Interviewer: The target is a DUF35 domain-containing protein from a Chloroflexota bacterium: MHTKSTFRLKGRITPSTFSHERLFSVEGADGYTIYVIVPLKDLEERDGDLTAEVVVVGRSGEFSLVTVPGEPVETGQTVWVPEQDLIPA

The starting design is a 70-residue minibinder: DLPESVKIVMFLRYALFRDGLTAEEAAKKLMEKFNIVSVEVIGDNIYIKYIDNGKTKDLTFDAEQSKKYQ

This is the structural model for those sequences.
């Protein structure tokens, strides 16, 4: 696991505390919603999907371990997400 | 709606980075606004035990790390 790849993680975006950030959310591997406060510069709409820039650092079955760009609320900086929610950067 | 943890984090970011409160001042206001069991400020970390839907939950807020993303 020595190769990093930048991907986009599909999720939902709602307002956060400041105008230069958003609250990004996605369903995690355990079925609970992951919330991350993400700077606008790391968010992008791709083909109708709202996405956040992530780095994939691991993989297990149908899930990928990613480093999120910003401040996770309840989790650490790396989280397990469904592989199906990732698209190439 | 949003989990209590998210509301608490957004409140703390506002108190610390918009209003310029100290961690201790923000913790005091947090106790006034939320159902808090305890708040402890150690260095740049705020450790919160709070009640969410009748259950005690824990949350750690790292003010130094959070500042990087405001």
């Amino acid at each position: 696991m020595h190769t990093k790849s930048t991907f986009r993680l599909k999720g939902r975006i709602t307002p956060s505390t400041f105008s230069h950030e958003r609250l990004f959310s996605v369903e995690g591997a355990d079925g609970y919603t992951i919330y991350v406060i993400v700077p606008l510069k790391d968010l992008e709409e791709r083909d109708g999907d709202l996405t956040a820039e992530v780095v994939v650092v691991g993989r297990s079955g149908e899930f990928s371990l990613v480093t999120v760009p910003g401040e996770p609320v309840e989790t650490g900086q790396t989280v397990w997400v469904p592989e199906q929610d990732l698209i190439p950067a | 709606d949003l989990p209590e943890s998210v509301k608490i984090v957004m409140f703390l970011r506002y108190a610390l980075f918009r209003d310029g409160l100290t961690a201790e001042e923000a913790a005091k206001k947090l106790m006034e606004k939320f159902n808090i069991v305890s708040v402890e400020v150690i260095g740049d970390n705020i450790y919160i035990k709070y009640i969410d839907n009748g259950k005690t939950k824990d949350l750690t807020f790292d003010a130094e790390q959070s500042k990087k993303y405001q």

Where do they meet?

Designer: The binder's first helix lies across target Leu23, Tyr35, Ile37 and Val73 and reaches the target loop carrying Ser16, Thr17 and Phe18. Binder Arg13 pairs with target Glu21 and Glu71, and the third helix sits by target Gly70 and Glu71. These structures and all changes in binding are computed, not measured.

Interviewer: The first step makes three binder substitutions: L2D, Y69L and Q70M. What happens?

Designer: Leu2 rests on target Leu23, Tyr69 on target Gly70 and Glu71, and Gln70 meets target Phe18 and His20. Predicted affinity falls sharply, so the start remains the incumbent, the best design so far. No reliable pose emerges, and the blame cannot be divided.

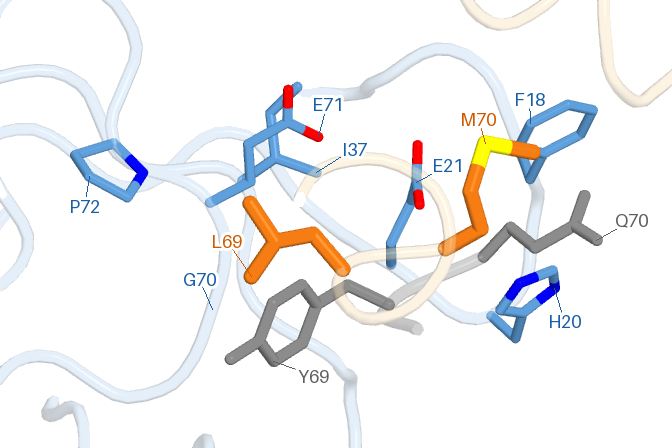
Y69L and Q70M are overlaid on the earlier pose near target Phe18, His20 and Glu71, with old side chains gray, new ones orange and target residues blue. In every panel, a dashed line is a polar contact in that particular model; only those that persist from model to model count as bonds in the text.

Interviewer: What about S5A with Q65F?

Designer: Ser5 hydrogen-bonds to target Glu74, and Gln65 grazes target Gln77. Predicted affinity is about unchanged, and the incumbent stays. Ala5 keeps contact without the bond, while Phe65 gains packing against target Glu71 and binder Tyr69 loses it. These changes may cancel.

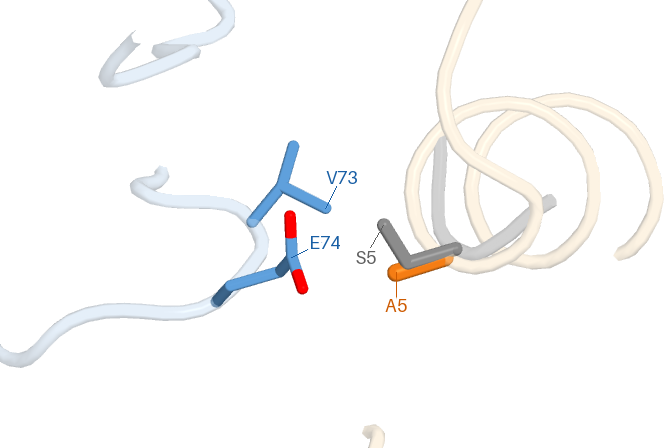
S5A is shown beside target Val73 and Glu74.

Interviewer: And R13M alone?

Designer: Besides its salt bridges, Arg13 lies against target Thr17 and Ile37. The variant is far less likely to bind, by the model, and cannot be placed with confidence. Methionine is long but neutral, so the target's glutamates probably need the positive charge.

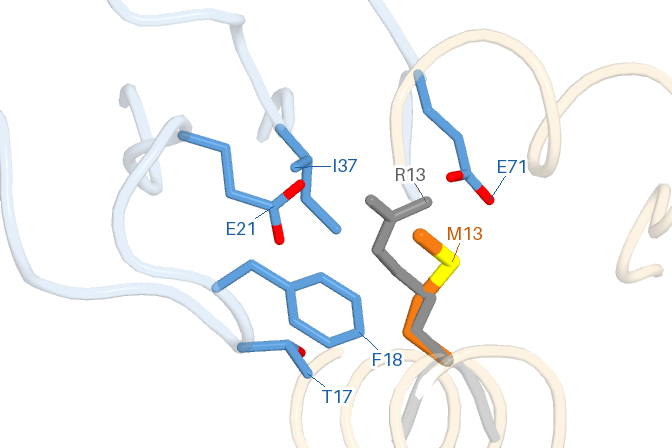
R13M is overlaid on the earlier pose near target Glu21 and Glu71.

Interviewer: How do V9H and Q65R fare?

Designer: Val9 only brushes target Ile37, Glu71 and Val73, as Gln65 does target Gln77. Predicted affinity rises, making this the incumbent. His9 hydrogen-bonds to target Glu71 and packs against it and Val73, while Arg65 stays peripheral. The new bond may help, as may extra positive charge near an acidic loop, but neither substitution is isolated.

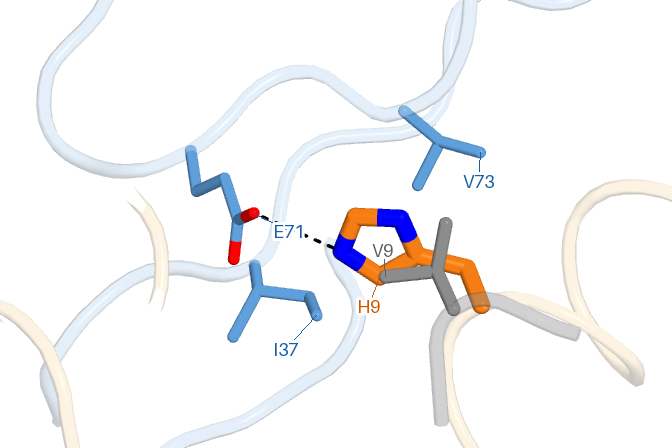
V9H is shown with target Ile37, Glu71 and Val73.

Interviewer: What follows from L2M and S66D?

Designer: Leu2 touches target Leu23, and Ser66 hydrogen-bonds to target Glu71. The pair is computed to be strongly unfavorable. There is no dependable pose, though repulsion between the new aspartate and that glutamate is plausible.

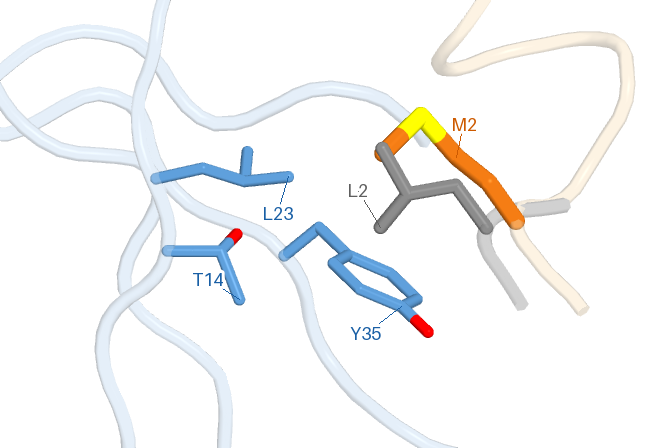
L2M is shown near target Thr14, Leu23 and Tyr35.

Interviewer: What does Y69F do?

Designer: In the incumbent, Tyr69 lies on target Gly70 and Glu71 and hydrogen-bonds to that glycine's backbone. Predicted affinity hardly moves, so tyrosine stays. Phe69 keeps the packing without the bond, suggesting that the hydroxyl adds little.

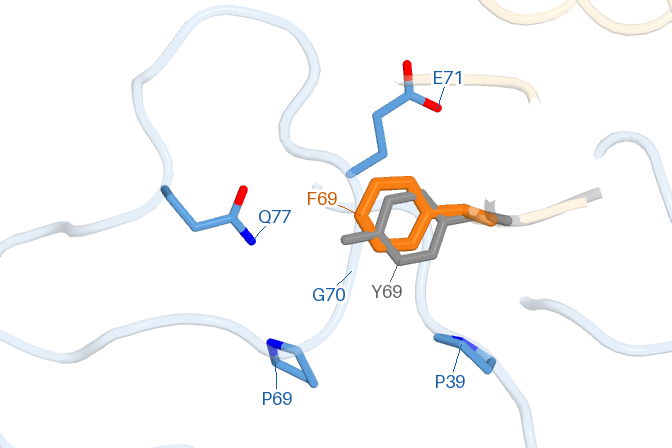
Y69F is shown by target Pro39, Gly70 and Glu71.

Interviewer: And M10E, R65L and Q70R together?

Designer: Met10 contacts target Ser16 and Thr17, Arg65 skims target Glu71 and Pro72, and Gln70 meets target Phe18 and His20. Predicted affinity decreases. Yet Glu10 hydrogen-bonds to target Ser16 and Thr17, Leu65 packs against target Glu71, and Arg70 keeps the old contacts. The contacts don't explain the loss.

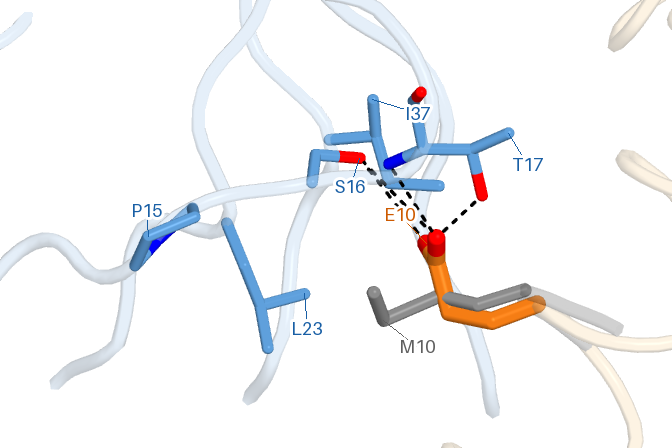
M10E is shown beside target Ser16 and Thr17.

Interviewer: What about Y69L by itself?

Designer: Tyr69 still sits on target Gly70 and Glu71. Predicted affinity increases greatly, giving a new incumbent. Leu69 keeps those partners and adds target Ile37 and Pro39, and the backbone bond to target His20 passes from binder Gln70 to Leu69. Leucine seems to fit this nonpolar patch better than a ring does. The first step's loss therefore probably involved L2D or Q70M.

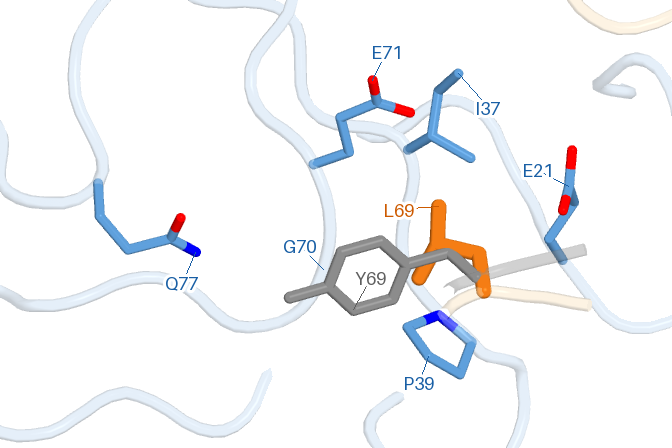
Y69L is shown among target Ile37, Pro39, Gly70 and Glu71.

Interviewer: Next come H9V, Y14L and R18G. What is predicted?

Designer: His9 bonds to target Glu71, Tyr14 rests on target Thr17, and Arg18 on target Phe18. The trio is computed to be favorable and is carried forward. The restored Val9 contacts target Val73, Leu14 keeps target Thr17, and Gly18 scarcely reaches target Phe18. These sparser contacts don't account for the gain, but the histidine is evidently dispensable.

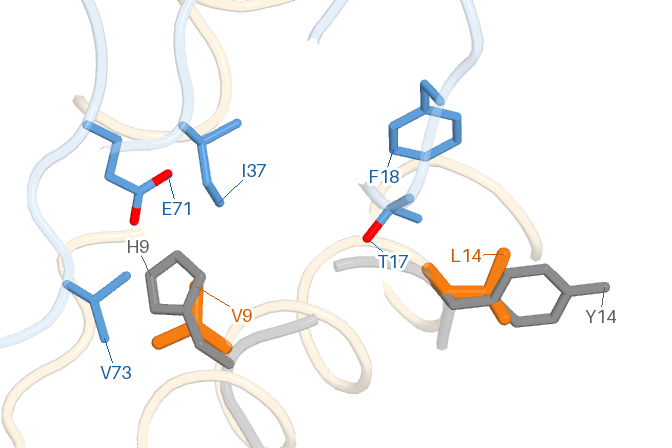
H9V and Y14L are shown with target Thr17, Glu71 and Val73.

Interviewer: How does F61Y fare?

Designer: Phe61, on the binder's third strand, just grazes target Glu71. Predicted affinity falls steeply. Tyr61 makes the same faint contact, but binder Leu69 loses target His20 and Ile37, and binder Arg13 trades target Phe18 for Ile37. The added hydroxyl may shift how the binder sits.

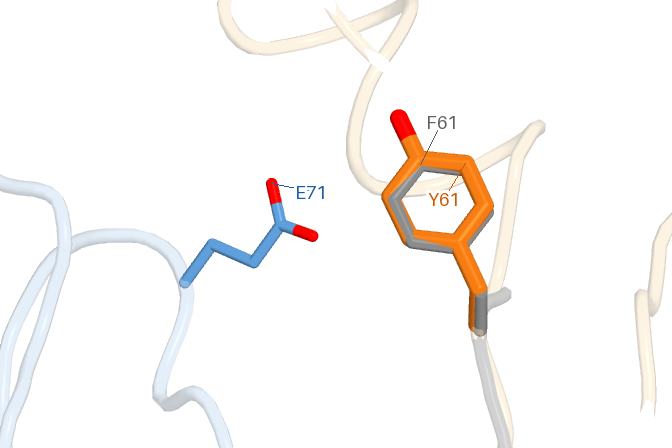
F61Y is shown near target Glu71.

Interviewer: And S66I with L69I?

Designer: Ser66 bonds to target Glu71, while Leu69 reaches target Ile37 and Pro39. By the model, this variant is much less likely to bind. Ile66 packs without the hydrogen bond, and Ile69 retains only target Gly70 and Glu71. Isoleucine branches close to the backbone, which may suit this helix poorly.

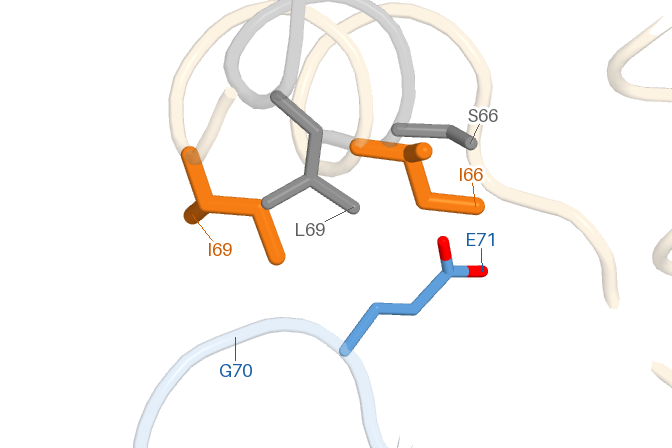
S66I and L69I are shown by target Gly70 and Glu71, with the old binder overlaid on the new pose.

Interviewer: What about P3G, M10G and R13F?

Designer: Pro3 lies on target Tyr35, Met10 on target Ser16, and Arg13 bridges target Glu21 and Glu71. Predicted affinity decreases drastically, and the pose is uncertain. Losing the charge could suffice, as R13M suggests, and the glycines may also loosen the helix.

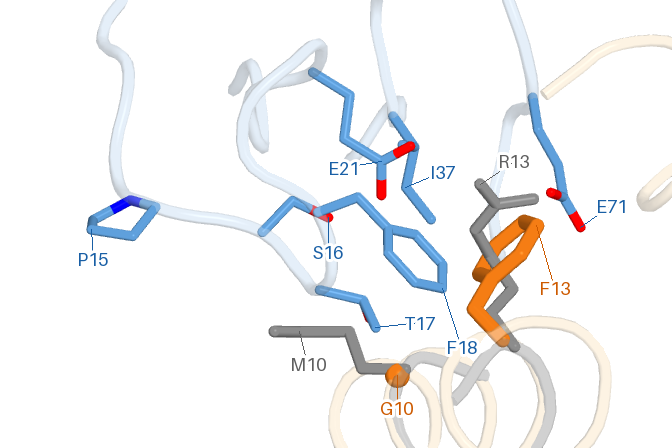
R13F and M10G are overlaid on the earlier pose near target Ser16, Glu21 and Glu71.

Interviewer: What do L2R and S66A give?

Designer: Leu2 contacts target Leu23, and Ser66 has its bond to target Glu71. The step is computed to be unfavorable. Arg2 keeps its packing and adds hydrogen bonds to target Thr14 and the Pro15 backbone, while Ala66 hardly reaches the glutamate. New bonds at a chain end may not repay losing the serine's.

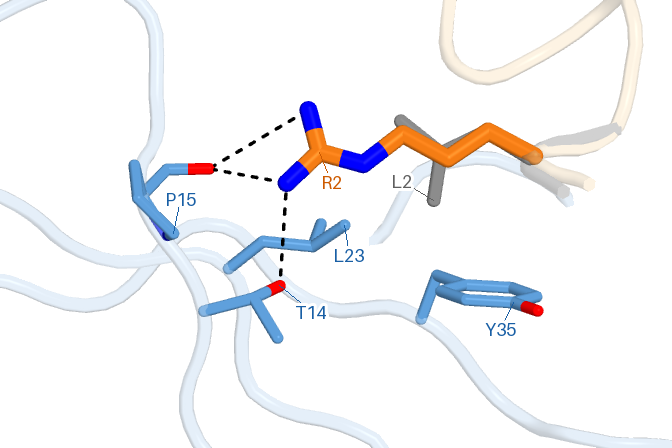
L2R is shown with target Thr14, Pro15 and Leu23.

Interviewer: And S5A, F17R and L69I?

Designer: Ser5 bonds to target Glu74, Phe17 leans on target Phe18, and Leu69 covers the patch around target Ile37. Predicted affinity falls a long way. Ala5 and Arg17 still touch their partners, but Ile69 has no stable target contact. That makes L69I a suspect, though it is not isolated.

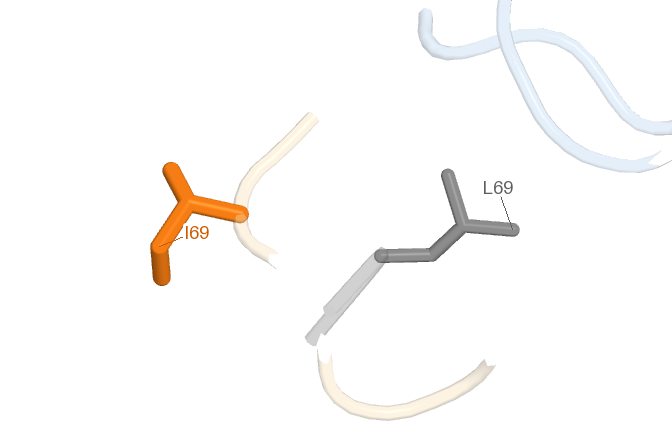
L69I is shown with the old binder overlaid on the new pose and no target residue near enough to draw.

Interviewer: How about V6H, F61Y and R65Q?

Designer: Val6 nestles among target Leu23, Tyr35 and Val73, while Phe61 and Arg65 skim the target's Glu71 loop. The combination is computed to be highly unfavorable, with no trustworthy pose. F61Y is already costly alone, and histidine may be too large and polar for valine's place.

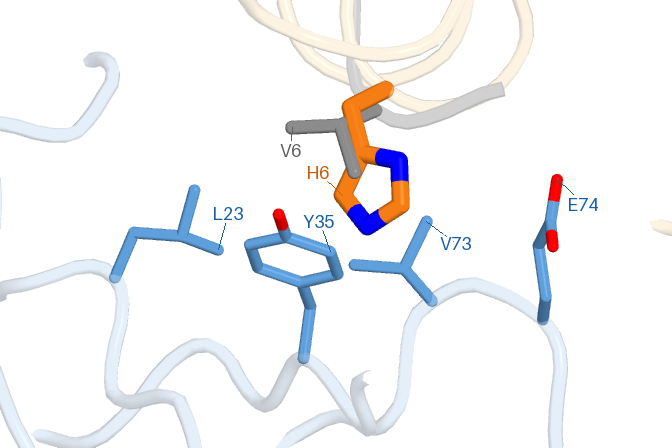
V6H is shown among target Leu23, Tyr35 and Val73.

Interviewer: What happens with S66F and L69I?

Designer: Ser66 again starts bonded to target Glu71, and Leu69 to target His20 through its backbone. Predicted affinity decreases. Phe66 lies on target Glu71 and Val73, and Ile69 does reach target Ile37 and Pro39. However, both hydrogen bonds vanish, as does binder Arg13's bridge to target Glu71, and the added packing apparently cannot compensate.

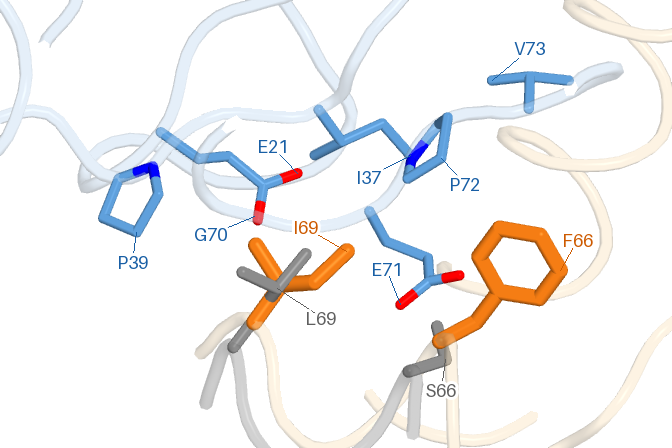
S66F and L69I are shown with target Ile37, Pro39, Glu71 and Val73.

Interviewer: And V9M, F61W and R65L?

Designer: Val9 touches target Val73, while Phe61 and Arg65 brush target Glu71. The model makes this variant less likely to bind. Met9 and Leu65 both press on that glutamate, Trp61 makes no lasting target contact, and binder Gln70 leaves target Phe18. Surrounding a charge with nonpolar groups may be the cost.

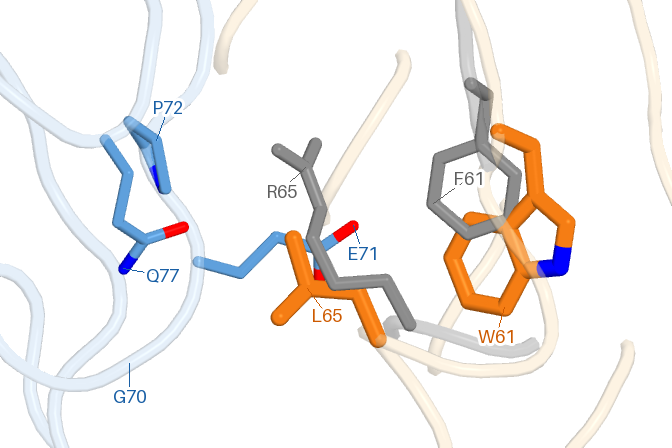
R65L and F61W are shown near target Glu71, Pro72 and Gln77.

Interviewer: What about M10E, F61M and S66D?

Designer: Met10 meets target Ser16 and Thr17, Phe61 grazes target Glu71, and Ser66 bonds to it. Predicted affinity falls heavily. Glu10 gains hydrogen bonds, but Met61 has no steady partner, and Asp66 puts negative charge beside target Glu71, which loses its bridge to binder Arg13. Repulsion probably contributes.

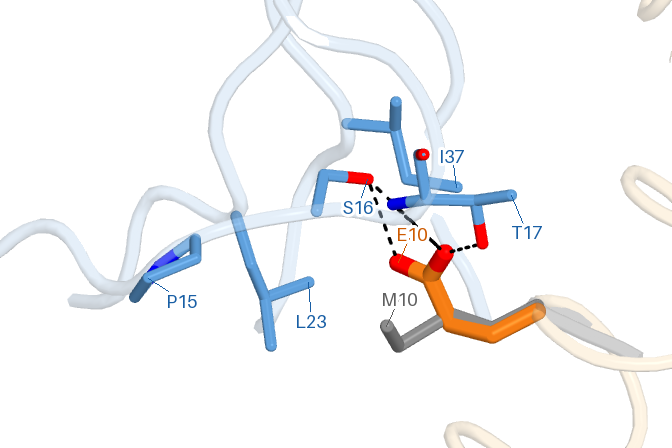
M10E is shown near target Pro15, Ser16 and Thr17.

Interviewer: And V6D with R65L?

Designer: Val6 sits among target Leu23, Tyr35 and Val73, and Arg65 skirts target Glu71, Pro72 and Gln77. The pair is computed to be very unfavorable. No convincing pose results, but burying aspartate among nonpolar side chains would likely be expensive.

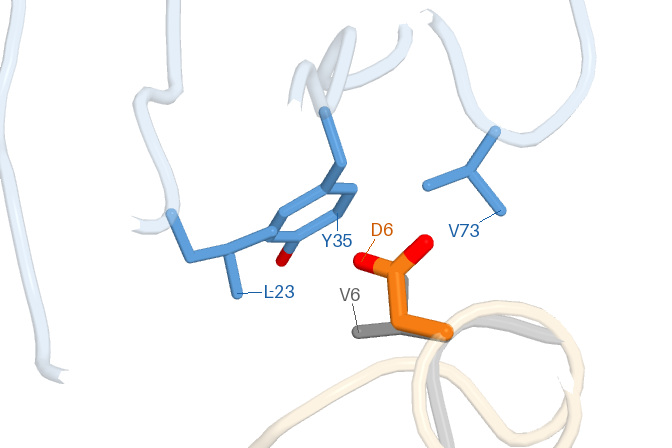
V6D is overlaid on the earlier pose near target Leu23, Tyr35 and Val73.

Interviewer: Which design comes out best overall?

Designer: The incumbent carrying Y14L, R18G, Q65R and Y69L, with position 9 back at valine: DLPESVKIVMFLRLALFGDGLTAEEAAKKLMEKFNIVSVEVIGDNIYIKYIDNGKTKDLTFDAERSKKLQ

By the model, it is far more likely to bind than the start, and its interface is confidently predicted.

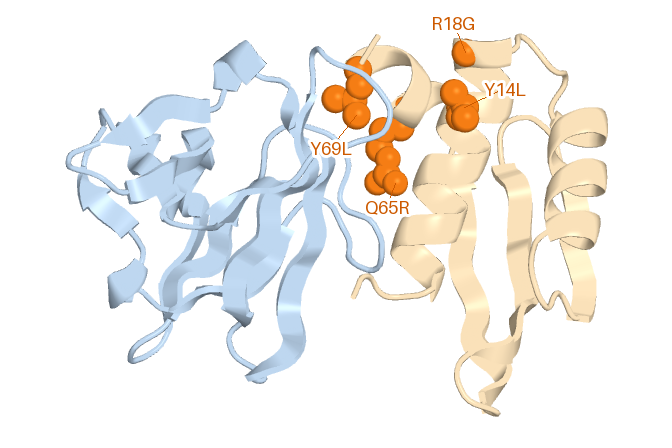
The whole final complex is shown with the target pale blue, the binder pale orange and side chains that differ from the start as orange spheres.

Interviewer: So what does this target want from a binder?

Designer: The predictions most clearly favor arginine at binder position 13, bridging target Glu21 and Glu71, and leucine at binder position 69, against target Ile37 and Pro39. Single substitutions support both, and also support phenylalanine over tyrosine at binder position 61, despite its faint contact.

Less certainly, since the evidence comes from combined substitutions, they favor binder Ser66 as a small hydrogen-bonding partner for target Glu71, and nonpolar binder Leu2 and Val6 by target Leu23. Binder Met10, Leu14 and Phe17 supply nonpolar packing along the target loop from Ser16 to Phe18.

They disfavor designs that remove the charge at binder position 13, put acids at 2, 6, 10 or 66, or place isoleucine at 69. Extra hydrogen bonds are no guarantee of higher predicted affinity, especially when the polar contacts around target Glu71 are lost along the way.